The starting design was a 117-residue nanobody (VHH) directed against an FCP1 homology domain-containing protein from Comamonadaceae.

Target sequence: MDTHQQPVWQAYPVQVLFIDFDGVLHPEFCHESQHFMHRDSFEAILRAFPKMDVVISSTWRLKRQLPELKALFSEDVAERVIGLTPLYAELENIPDRLVGYEREAECLAWLQRHDRASQSWLALDDRSWNFRPFNRNVFLLDGHVGLDANAAGGLLARLSQSC

Starting design: EVQLVESGGGLVQPGGSLRLSCAASGGTFRYYLMGWFRQAPGKEREFVAAIVMGAGITAYADSVKGRFTISADNSKNTAYLQMNSLKPEDTAVYYCAKKRDDGDTDWGQGTLVTVSS

The predicted pose of the binder on its target:
């Protein structure tokens, strides 16, 4: 049922968080020495929401397996990273409304495959064109900076109102 | 089981200030979410502010940004909500909240804030 959410922590918490890396955990096109510069802020937020699972949507999954990607995080957070989205090119029977919205289609496919399609979810991403217009399930970041202090506060607000 | 002790409510004139406090007892936690929600008569409960205890990341509802400040004393497991430039529309029962490790929320009993001339 699609109704305006009440701003309560328990009613409709985000249960699955899909994360991109580039433009999220570090600025898009940054030097490798700055990769994951926002990891500590991300992890602090994740620890404050202990029931939220993490699924990786980043193109980094194209060249790395899940265990390697989990190793990029602290041990307790790595346990919360439970999977990778499927690739858009490998999806079958994409609904017409999602054709061309690749990241959204990948996230929804993961949810469907894991019997979690009814669960609240949020994607952290910097590329608006990968999601349908006015999608309430994407928290858009400025890819030039990623999850900086201002954006971390905004994400915390969104998750605290995650209804 | 955690107990939340709220204080600081009362009657204040428009433009005035109040400071709410919420002390969590019954546990020691490194990173956890505390905050406030408020509910005006006949309205639904709405988010006001939150802080990640230990990390100091804060969030605010748009209606209170620039006027309210959430802060913490981690040694006392206490969060504070400094409410400045109060308006009649801020009148509500303010509920302290703490996110539990199991994902559920502990709620305080609420403290009434009335902004009226």
């Amino acid at each position: 049922m699609d109704t305006h959410q009440q701003p309560v922590w328990q009613a409709y918490p985000v249960q699955v968080l899909f994360i991109d890396f580039d433009g999220v955990l570090h600025p898009e096109f940054c030097h490798e020495s700055q990769h994951f510069m926002h990891r500590d802020s991300f992890e602090a937020i994740l620890r404050a929401f202990p029931k939220m699972d993490v699924v990786i949507s980043s193109t980094w999954r194209l060249k790395r397996q899940l265990p390697e990607l989990k190793a990029l995080f602290s041990e307790d957070v790595a346990e919360r990273v439970i999977g990778l989205t499927p690739l858009y090119a490998e999806l079958e029977n994409i609904p017409d409304r999602l054709v061309g919205y690749e990241r959204e289609a990948e996230c929804l496919a993961w949810l469907q495959r894991h019997d979690r399609a009814s669960q609240s979810w949020l994607a952290l991403d910097d590329r608006s064109w990968n999601f349908r217009p006015f999608n309430r399930n994407v928290f858009l970041l400025d890819g030039h900076v990623g999850l900086d202090a201002n954006a971390a506060g905004g994400l915390l607000a969104r998750l605290s109102q995650s209804c | 089981e955690v107990q939340l002790v709220e204080s600081g409510g009362g009657l204040v004139q428009p433009g005035g200030s109040l400071r709410l406090s919420c002390a969590a007892s019954g546990g020691t936690f490194r990173y956890y979410l505390m905050g406030w929600f408020r509910q005006a008569p006949g309205k639904e409960r709405e988010f006001v502010a939150a802080i990640v205890m230990g990390a100091g990341i804060t969030a605010y509802a748009d209606s209170v940004k620039g006027r309210f400040t959430i802060s913490a004393d981690n040694s006392k497991n206490t969060a504070y909500l400094q409410m400045n430039s109060l308006k009649p529309e801020d009148t509500a029962v303010y509920y302290c909240a703490k996110k539990r490790d199991d994902g559920d929320t502990d709620w305080g009993q609420g403290t009434l804030v009335t902004v009226s001339s």

All structures and binding outcomes below were computed, and none was measured in an experiment. Numbering is sequential along each chain rather than by an antibody scheme.

Binder residues L33, F37, A97, K99 and T105 surrounded W9 in a target loop, with framework R45 against the target's V8. CDR2 residues V52, I57 and A59 met a largely nonpolar helical surface around target L156. Framework F47 lay against target S160 and Q161, and CDR1 Y31 against target A44 and R47. Each candidate introduced substitutions into the reference, meaning the best binder design up to that point.

## Candidate 1: A59P

In CDR2, A59 rested against target L156 and A157. Proline was strongly disfavored by the calculation. No reliable binding pose emerged, possibly because proline removed a backbone NH and distorted the strand facing the target helix.

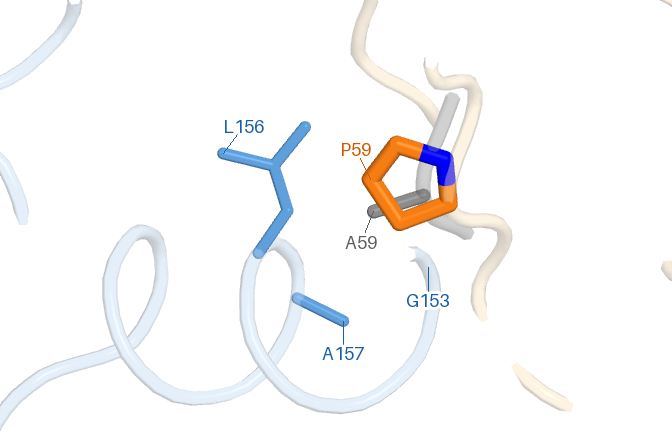
A59P near target G153, L156 and A157, with the old side chain in gray, the new one in orange and target residues in blue. Each close-up shows one of several predicted models, with close polar atoms joined by dashes; the description keeps to bonds found in a majority of the models.

## Candidate 2: A59R

The same alanine, beside target L156 and A157, was changed to arginine. Predicted affinity fell sharply, and the binder could not be placed with confidence. A long, charged side chain probably could not fit where a methyl group had met the helix.

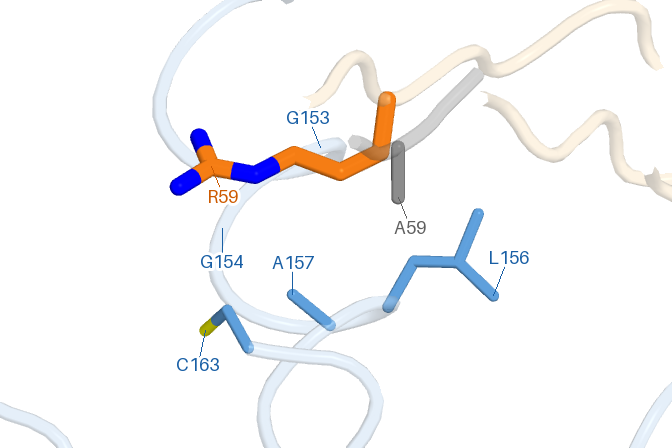
A59R with target G153, L156 and A157.

## Candidate 3: A50K+I57Y+T58G+D102R

Of these binder residues, only I57 was well engaged, touching target S41, I45, A152 and L156. A50 grazed target W9, L156 and S160, T58 grazed target G153 and L156, and CDR3 D102 just reached target K51. The combination was predicted to weaken binding greatly. It gave no dependable pose. Added charge and bulk at a nonpolar surface were plausible causes, but no single substitution could be blamed.

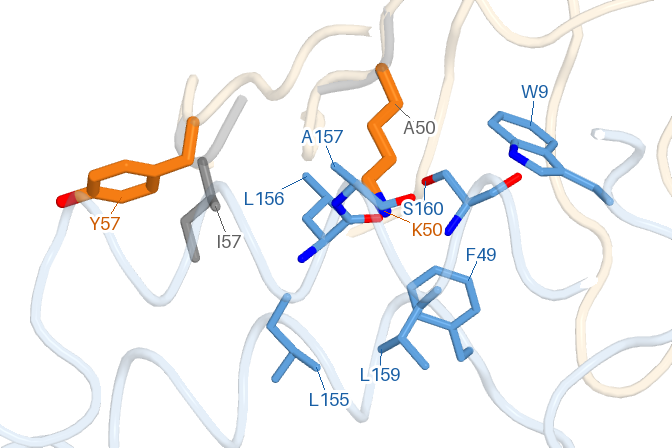
I57Y and A50K, overlaid on the reference pose, near target W9, F49 and L156.

## Candidate 4: I57A

Binder I57 bridged two target helices, at S41 and I45 on one and A152 and L156 on the other. Shortening it to alanine made the design far less likely to bind, by the model. The absence of a convincing pose suggested that the larger aliphatic side chain helped anchor CDR2.

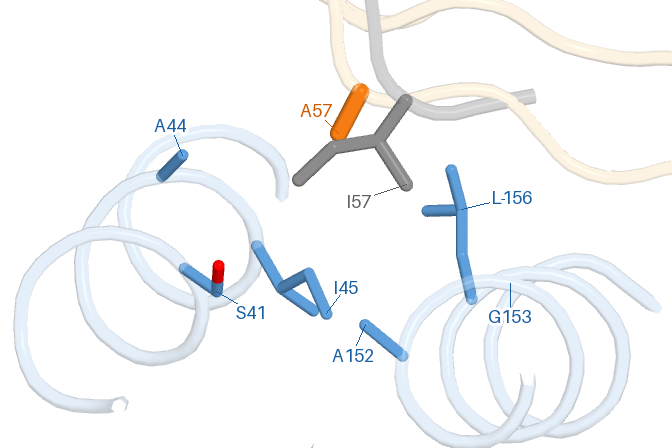
I57A among target S41, I45, A152 and L156.

## Candidate 5: I57Y

Tyrosine alone replaced the isoleucine between those helices. This was predicted to be harmful. Y57 touched target S41 and A44, giving up I45, A152 and L156. The binder shifted, gaining contacts with target A157 and C163 while its L33 and A97 came away from target W9. The ring apparently fitted poorly in the space that isoleucine had filled.

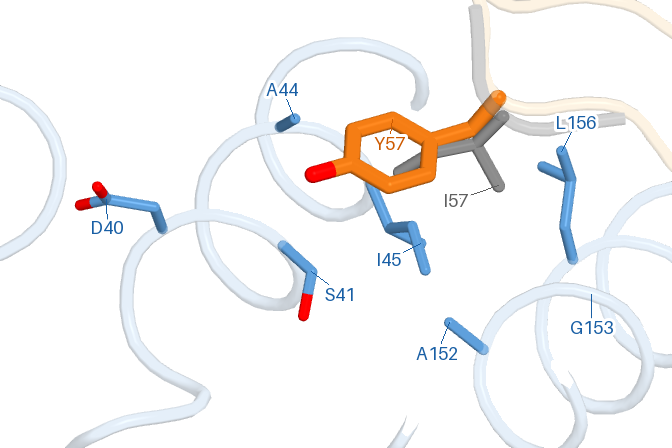
I57Y with target S41, A44, I45 and L156.

## Candidate 6: D104S

D104 in CDR3 had no persistent contact with the target. Predicted affinity was essentially unchanged with serine, and the reference was retained. S104 likewise found no partner, suggesting that the charge here mattered little.

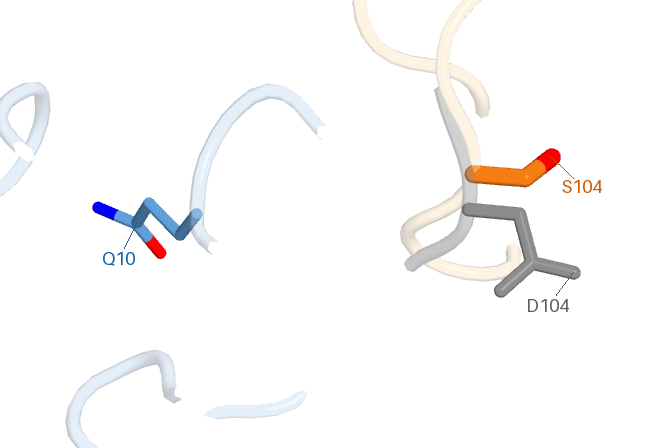
D104S shown with target Q10.

## Candidate 7: L33I+V52K+I57T+K99T

Binder L33 had touched target W9, F49 and L156, and V52 target A48 and L156. Binder I57 spanned the two helices, while K99 lay against target W9. Predicted affinity dropped steeply, with no trustworthy pose. Introducing a charge and a hydroxyl near target L156 may have spoiled the hydrophobic interface, although the four effects could not be separated.

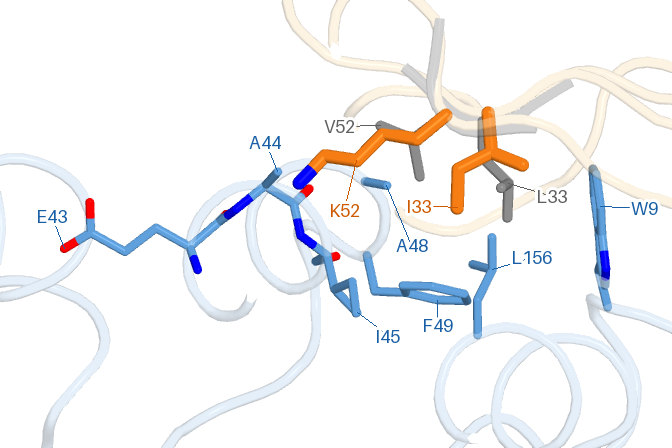
L33I and V52K, overlaid on the reference pose, with target W9, A48, F49 and L156.

## Candidate 8: A50S

A hydroxyl was added to CDR2 A50, which lightly brushed target W9, L156 and S160. The calculation disfavored the change. S50 remained in marginal contact with target W9 and L156, so the penalty may have come from burying a polar group without a hydrogen-bond partner.

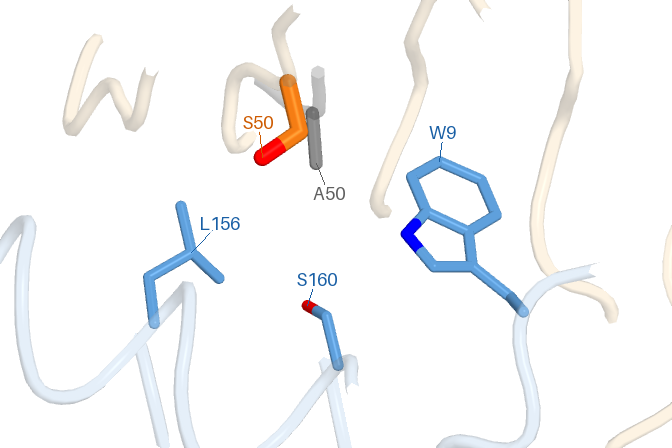
A50S beside target W9, L156 and S160.

## Candidate 9: G103E

G103 in CDR3 made only glancing contact with target P50 and K51. Glutamate was predicted to strengthen binding, and this candidate became the reference. E103 reached target P13, while binder A50 settled against target W9 and binder T105 formed a hydrogen bond to that tryptophan's backbone. The benefit may have come from this closer fit around W9. No salt bridge to target K51 appeared.

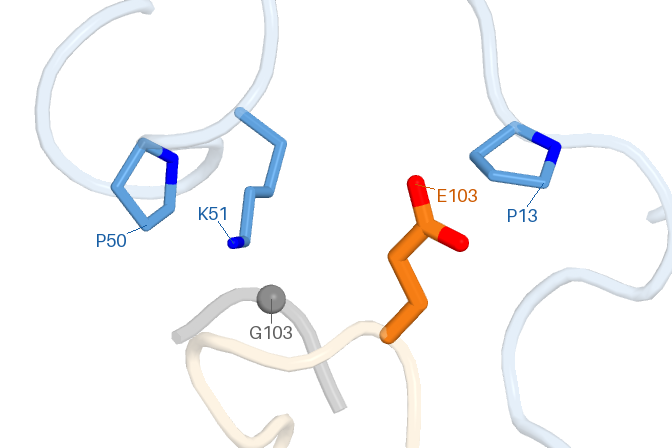
G103E with target P13, P50 and K51.

## Candidate 10: L33P

In the reference, CDR1 L33 contacted target W9, A48, F49 and L156. Predicted affinity rose with proline, which was carried forward. P33 kept target W9 and A48. Binder Y32 gained contact with target A48 and P50, and binder E103 with target K51, although I57 left target S41. The compact, rigid ring may have let CDR1 sit closer to the target.

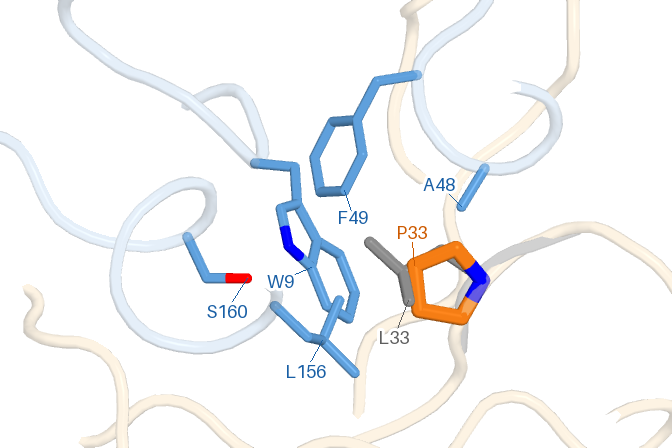
L33P with target W9, A48, F49 and L156.

## Candidate 11: Y31D+V52I+R100G+D101R

Binder Y31 lay against target R47, and V52 against target L156. In CDR3, R100 had no lasting partner and D101 skimmed target P50. The calculation favored the combination, and all four substitutions entered the reference. I52 reached target I45 as well as L156, binder P33 gained target F49, and binder T105 gained target V8. D31 only grazed target A44 and A48, R101 still skimmed target P50, and G100 remained free. Better filling of the nonpolar surface by I52 was a plausible contribution, but it was not tested alone.

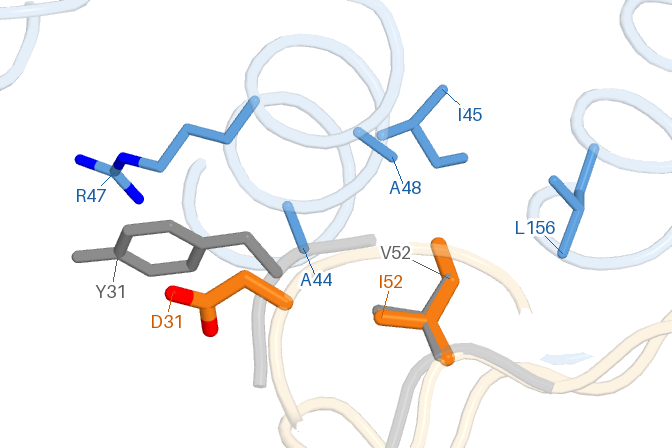
V52I and Y31D with target A44, I45, R47, A48 and L156.

## Candidate 12: E103G

Binder E103 now rested on target K51 and formed a hydrogen bond to its backbone. Restoring glycine was predicted to be harmless, though not helpful, and the reference kept glutamate. G103 merely brushed target P50. The hydrogen bond from binder K99 to the target's A48 backbone disappeared, binder P33 left target F49, and binder W107 replaced T105 against target V8. These losses did not explain the neutral result, but the intervening substitutions may have made glutamate dispensable.

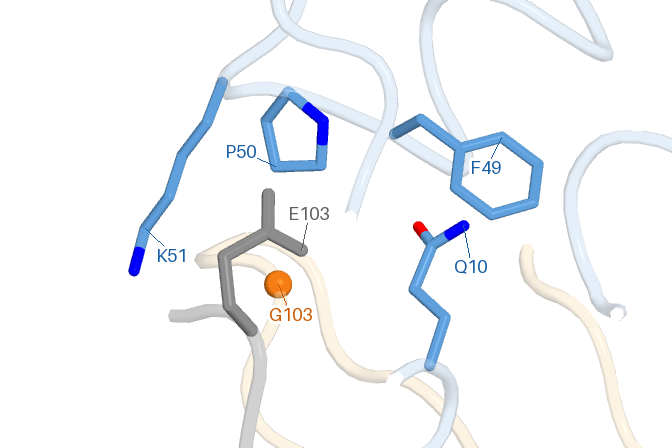
E103G near target F49, P50 and K51.

## Candidate 13: A55Q+I57L+A97P+R101P

In CDR2, A55 grazed target A44 and I57 contacted target I45, A152 and L156. In CDR3, A97 touched target W9 and R101 just reached target P50. By the model, this candidate was much less likely to bind. Q55 engaged target A44 and L57 kept the partners of isoleucine, but neither proline held a target contact. Binder K99 lost target W9 and F49, and P33 also lost F49. The pattern suggested a proline-distorted CDR3, without excluding harm from the CDR2 changes.

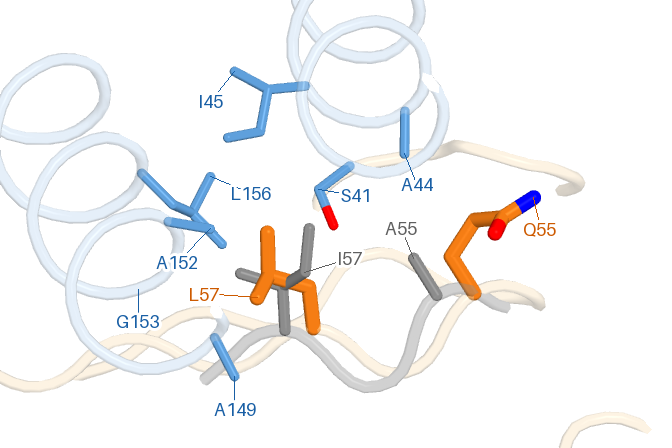
I57L and A55Q with target A44, I45, A152 and L156.

## Candidate 14: R101Y

Binder R101 sat at the interface edge, in slight contact with target P50. Tyrosine left predicted affinity about level and was not adopted. Y101 lay against target P50 and K51, and binder E103 gained hydrogen bonds to the target backbone at W9 and Q10. These extra peripheral contacts brought no evident advantage.

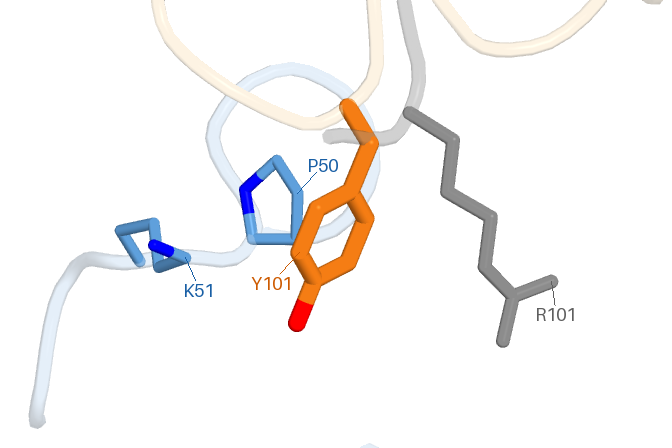
R101Y beside target P50 and K51.

## Candidate 15: A50Y+I52L+I57T+T105A

Binder A50 touched target W9, while I52 and I57 shared target I45 and L156, with I57 also reaching A152. Binder T105 contacted target V8 and hydrogen-bonded to the W9 backbone. Together the substitutions were predicted to be very harmful. Y50 met target W9 and S160, but binder A97 and F47 lost those respective partners. L52 kept its contacts, T57 lost target I45, and A105 lacked the hydrogen bond. Crowding near W9 and poorer nonpolar packing may have outweighed gains that included a salt bridge from binder D102 to target K51.

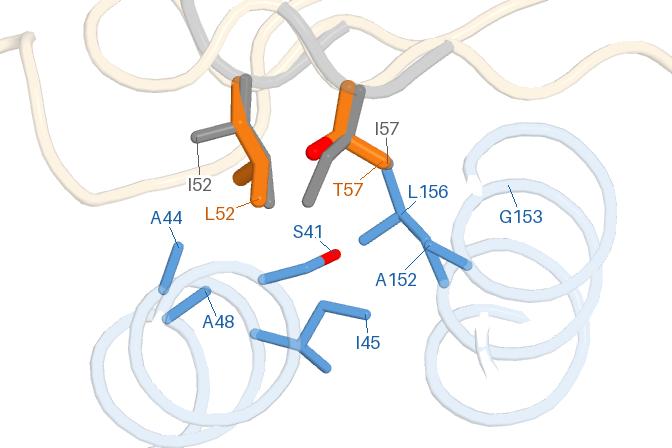
I57T and I52L with target I45, A152 and L156.

## Candidate 16: F29S+R30S+E103G+D104N

Binder F29, R30 and D104 had no stable target contacts, whereas E103 engaged target K51. The calculation was indifferent to the combination, so the reference stood. S29, S30 and N104 stayed unengaged, and G103 grazed target P50. Binder T105 traded its hydrogen bond for packing against target W9, amid other small rearrangements. The result again suggested that E103 was no longer essential.

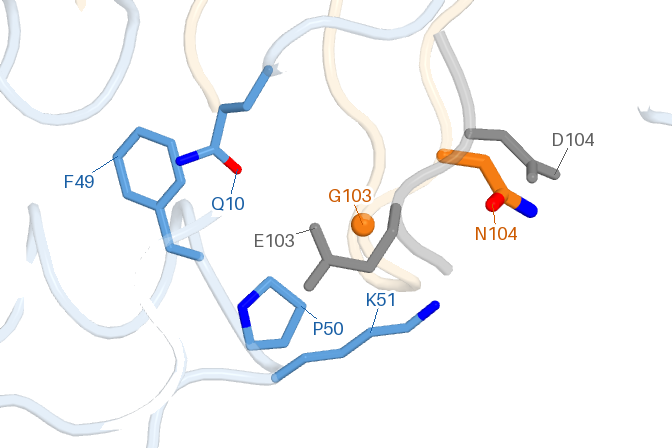
E103G and D104N near target Q10, P50 and K51.

## Candidate 17: Y32N

In CDR1, Y32 lay against target A48 and P50. Asparagine was predicted neither to strengthen nor to weaken binding appreciably, and it was not kept. N32 had no persistent partner, binder P33 lost target F49, and binder I57 regained target S41. The aromatic contact apparently contributed little overall.

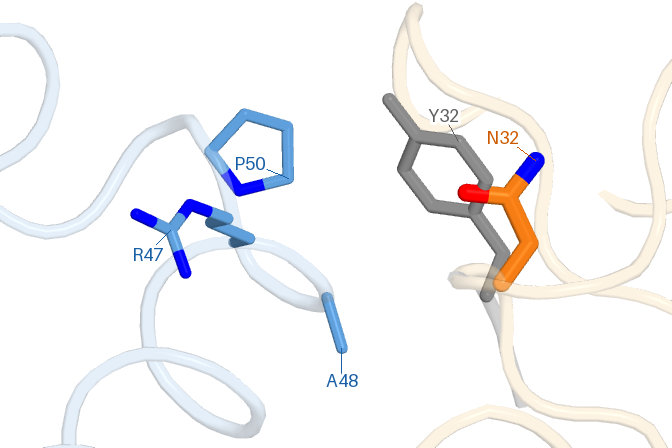
Y32N with target R47, A48 and P50.

## Final design

The best design was candidate 11, carrying Y31D+L33P+V52I+R100G+D101R+G103E relative to the start. Its predicted binding was far better than that of the starting design, and its interface was modelled with confidence.

Final sequence: EVQLVESGGGLVQPGGSLRLSCAASGGTFRDYPMGWFRQAPGKEREFVAAIIMGAGITAYADSVKGRFTISADNSKNTAYLQMNSLKPEDTAVYYCAKKGRDEDTDWGQGTLVTVSS

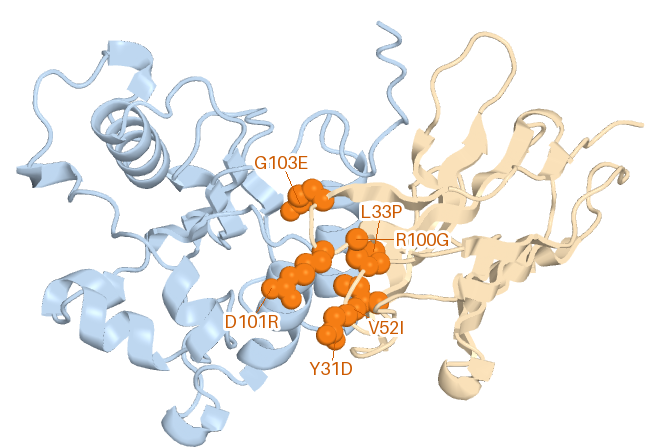
The final complex, with the target in pale blue, the binder in pale orange and side chains differing from the start as orange spheres.

## What the predictions favored

The predictions favored a close, mostly nonpolar fit to two target features, the loop residue W9 and the helical surface around I45 and L156. Binder P33, F37, A50, A97 and K99 enclosed W9, while T105 and W107 hydrogen-bonded to the backbone of that loop. Proline was preferred to leucine at binder position 33, and alanine to serine at 50. Against the helices, alongside framework F47, the calculation favored a medium-sized aliphatic residue, isoleucine, at binder position 57 and a small alanine at 59. Isoleucine at 52 belonged to a favored combination.

Binder positions 29, 30, 32, 101 and 104 tolerated some change, and glutamate at 103 was predicted to help initially but later appeared replaceable. The clearest things to avoid were proline or arginine at 59, a much smaller or aromatic residue at 57, and added polarity at 50. Bulk at 50, charge at 52 and proline at 97 were also suspect, although they appeared only within disfavored combinations.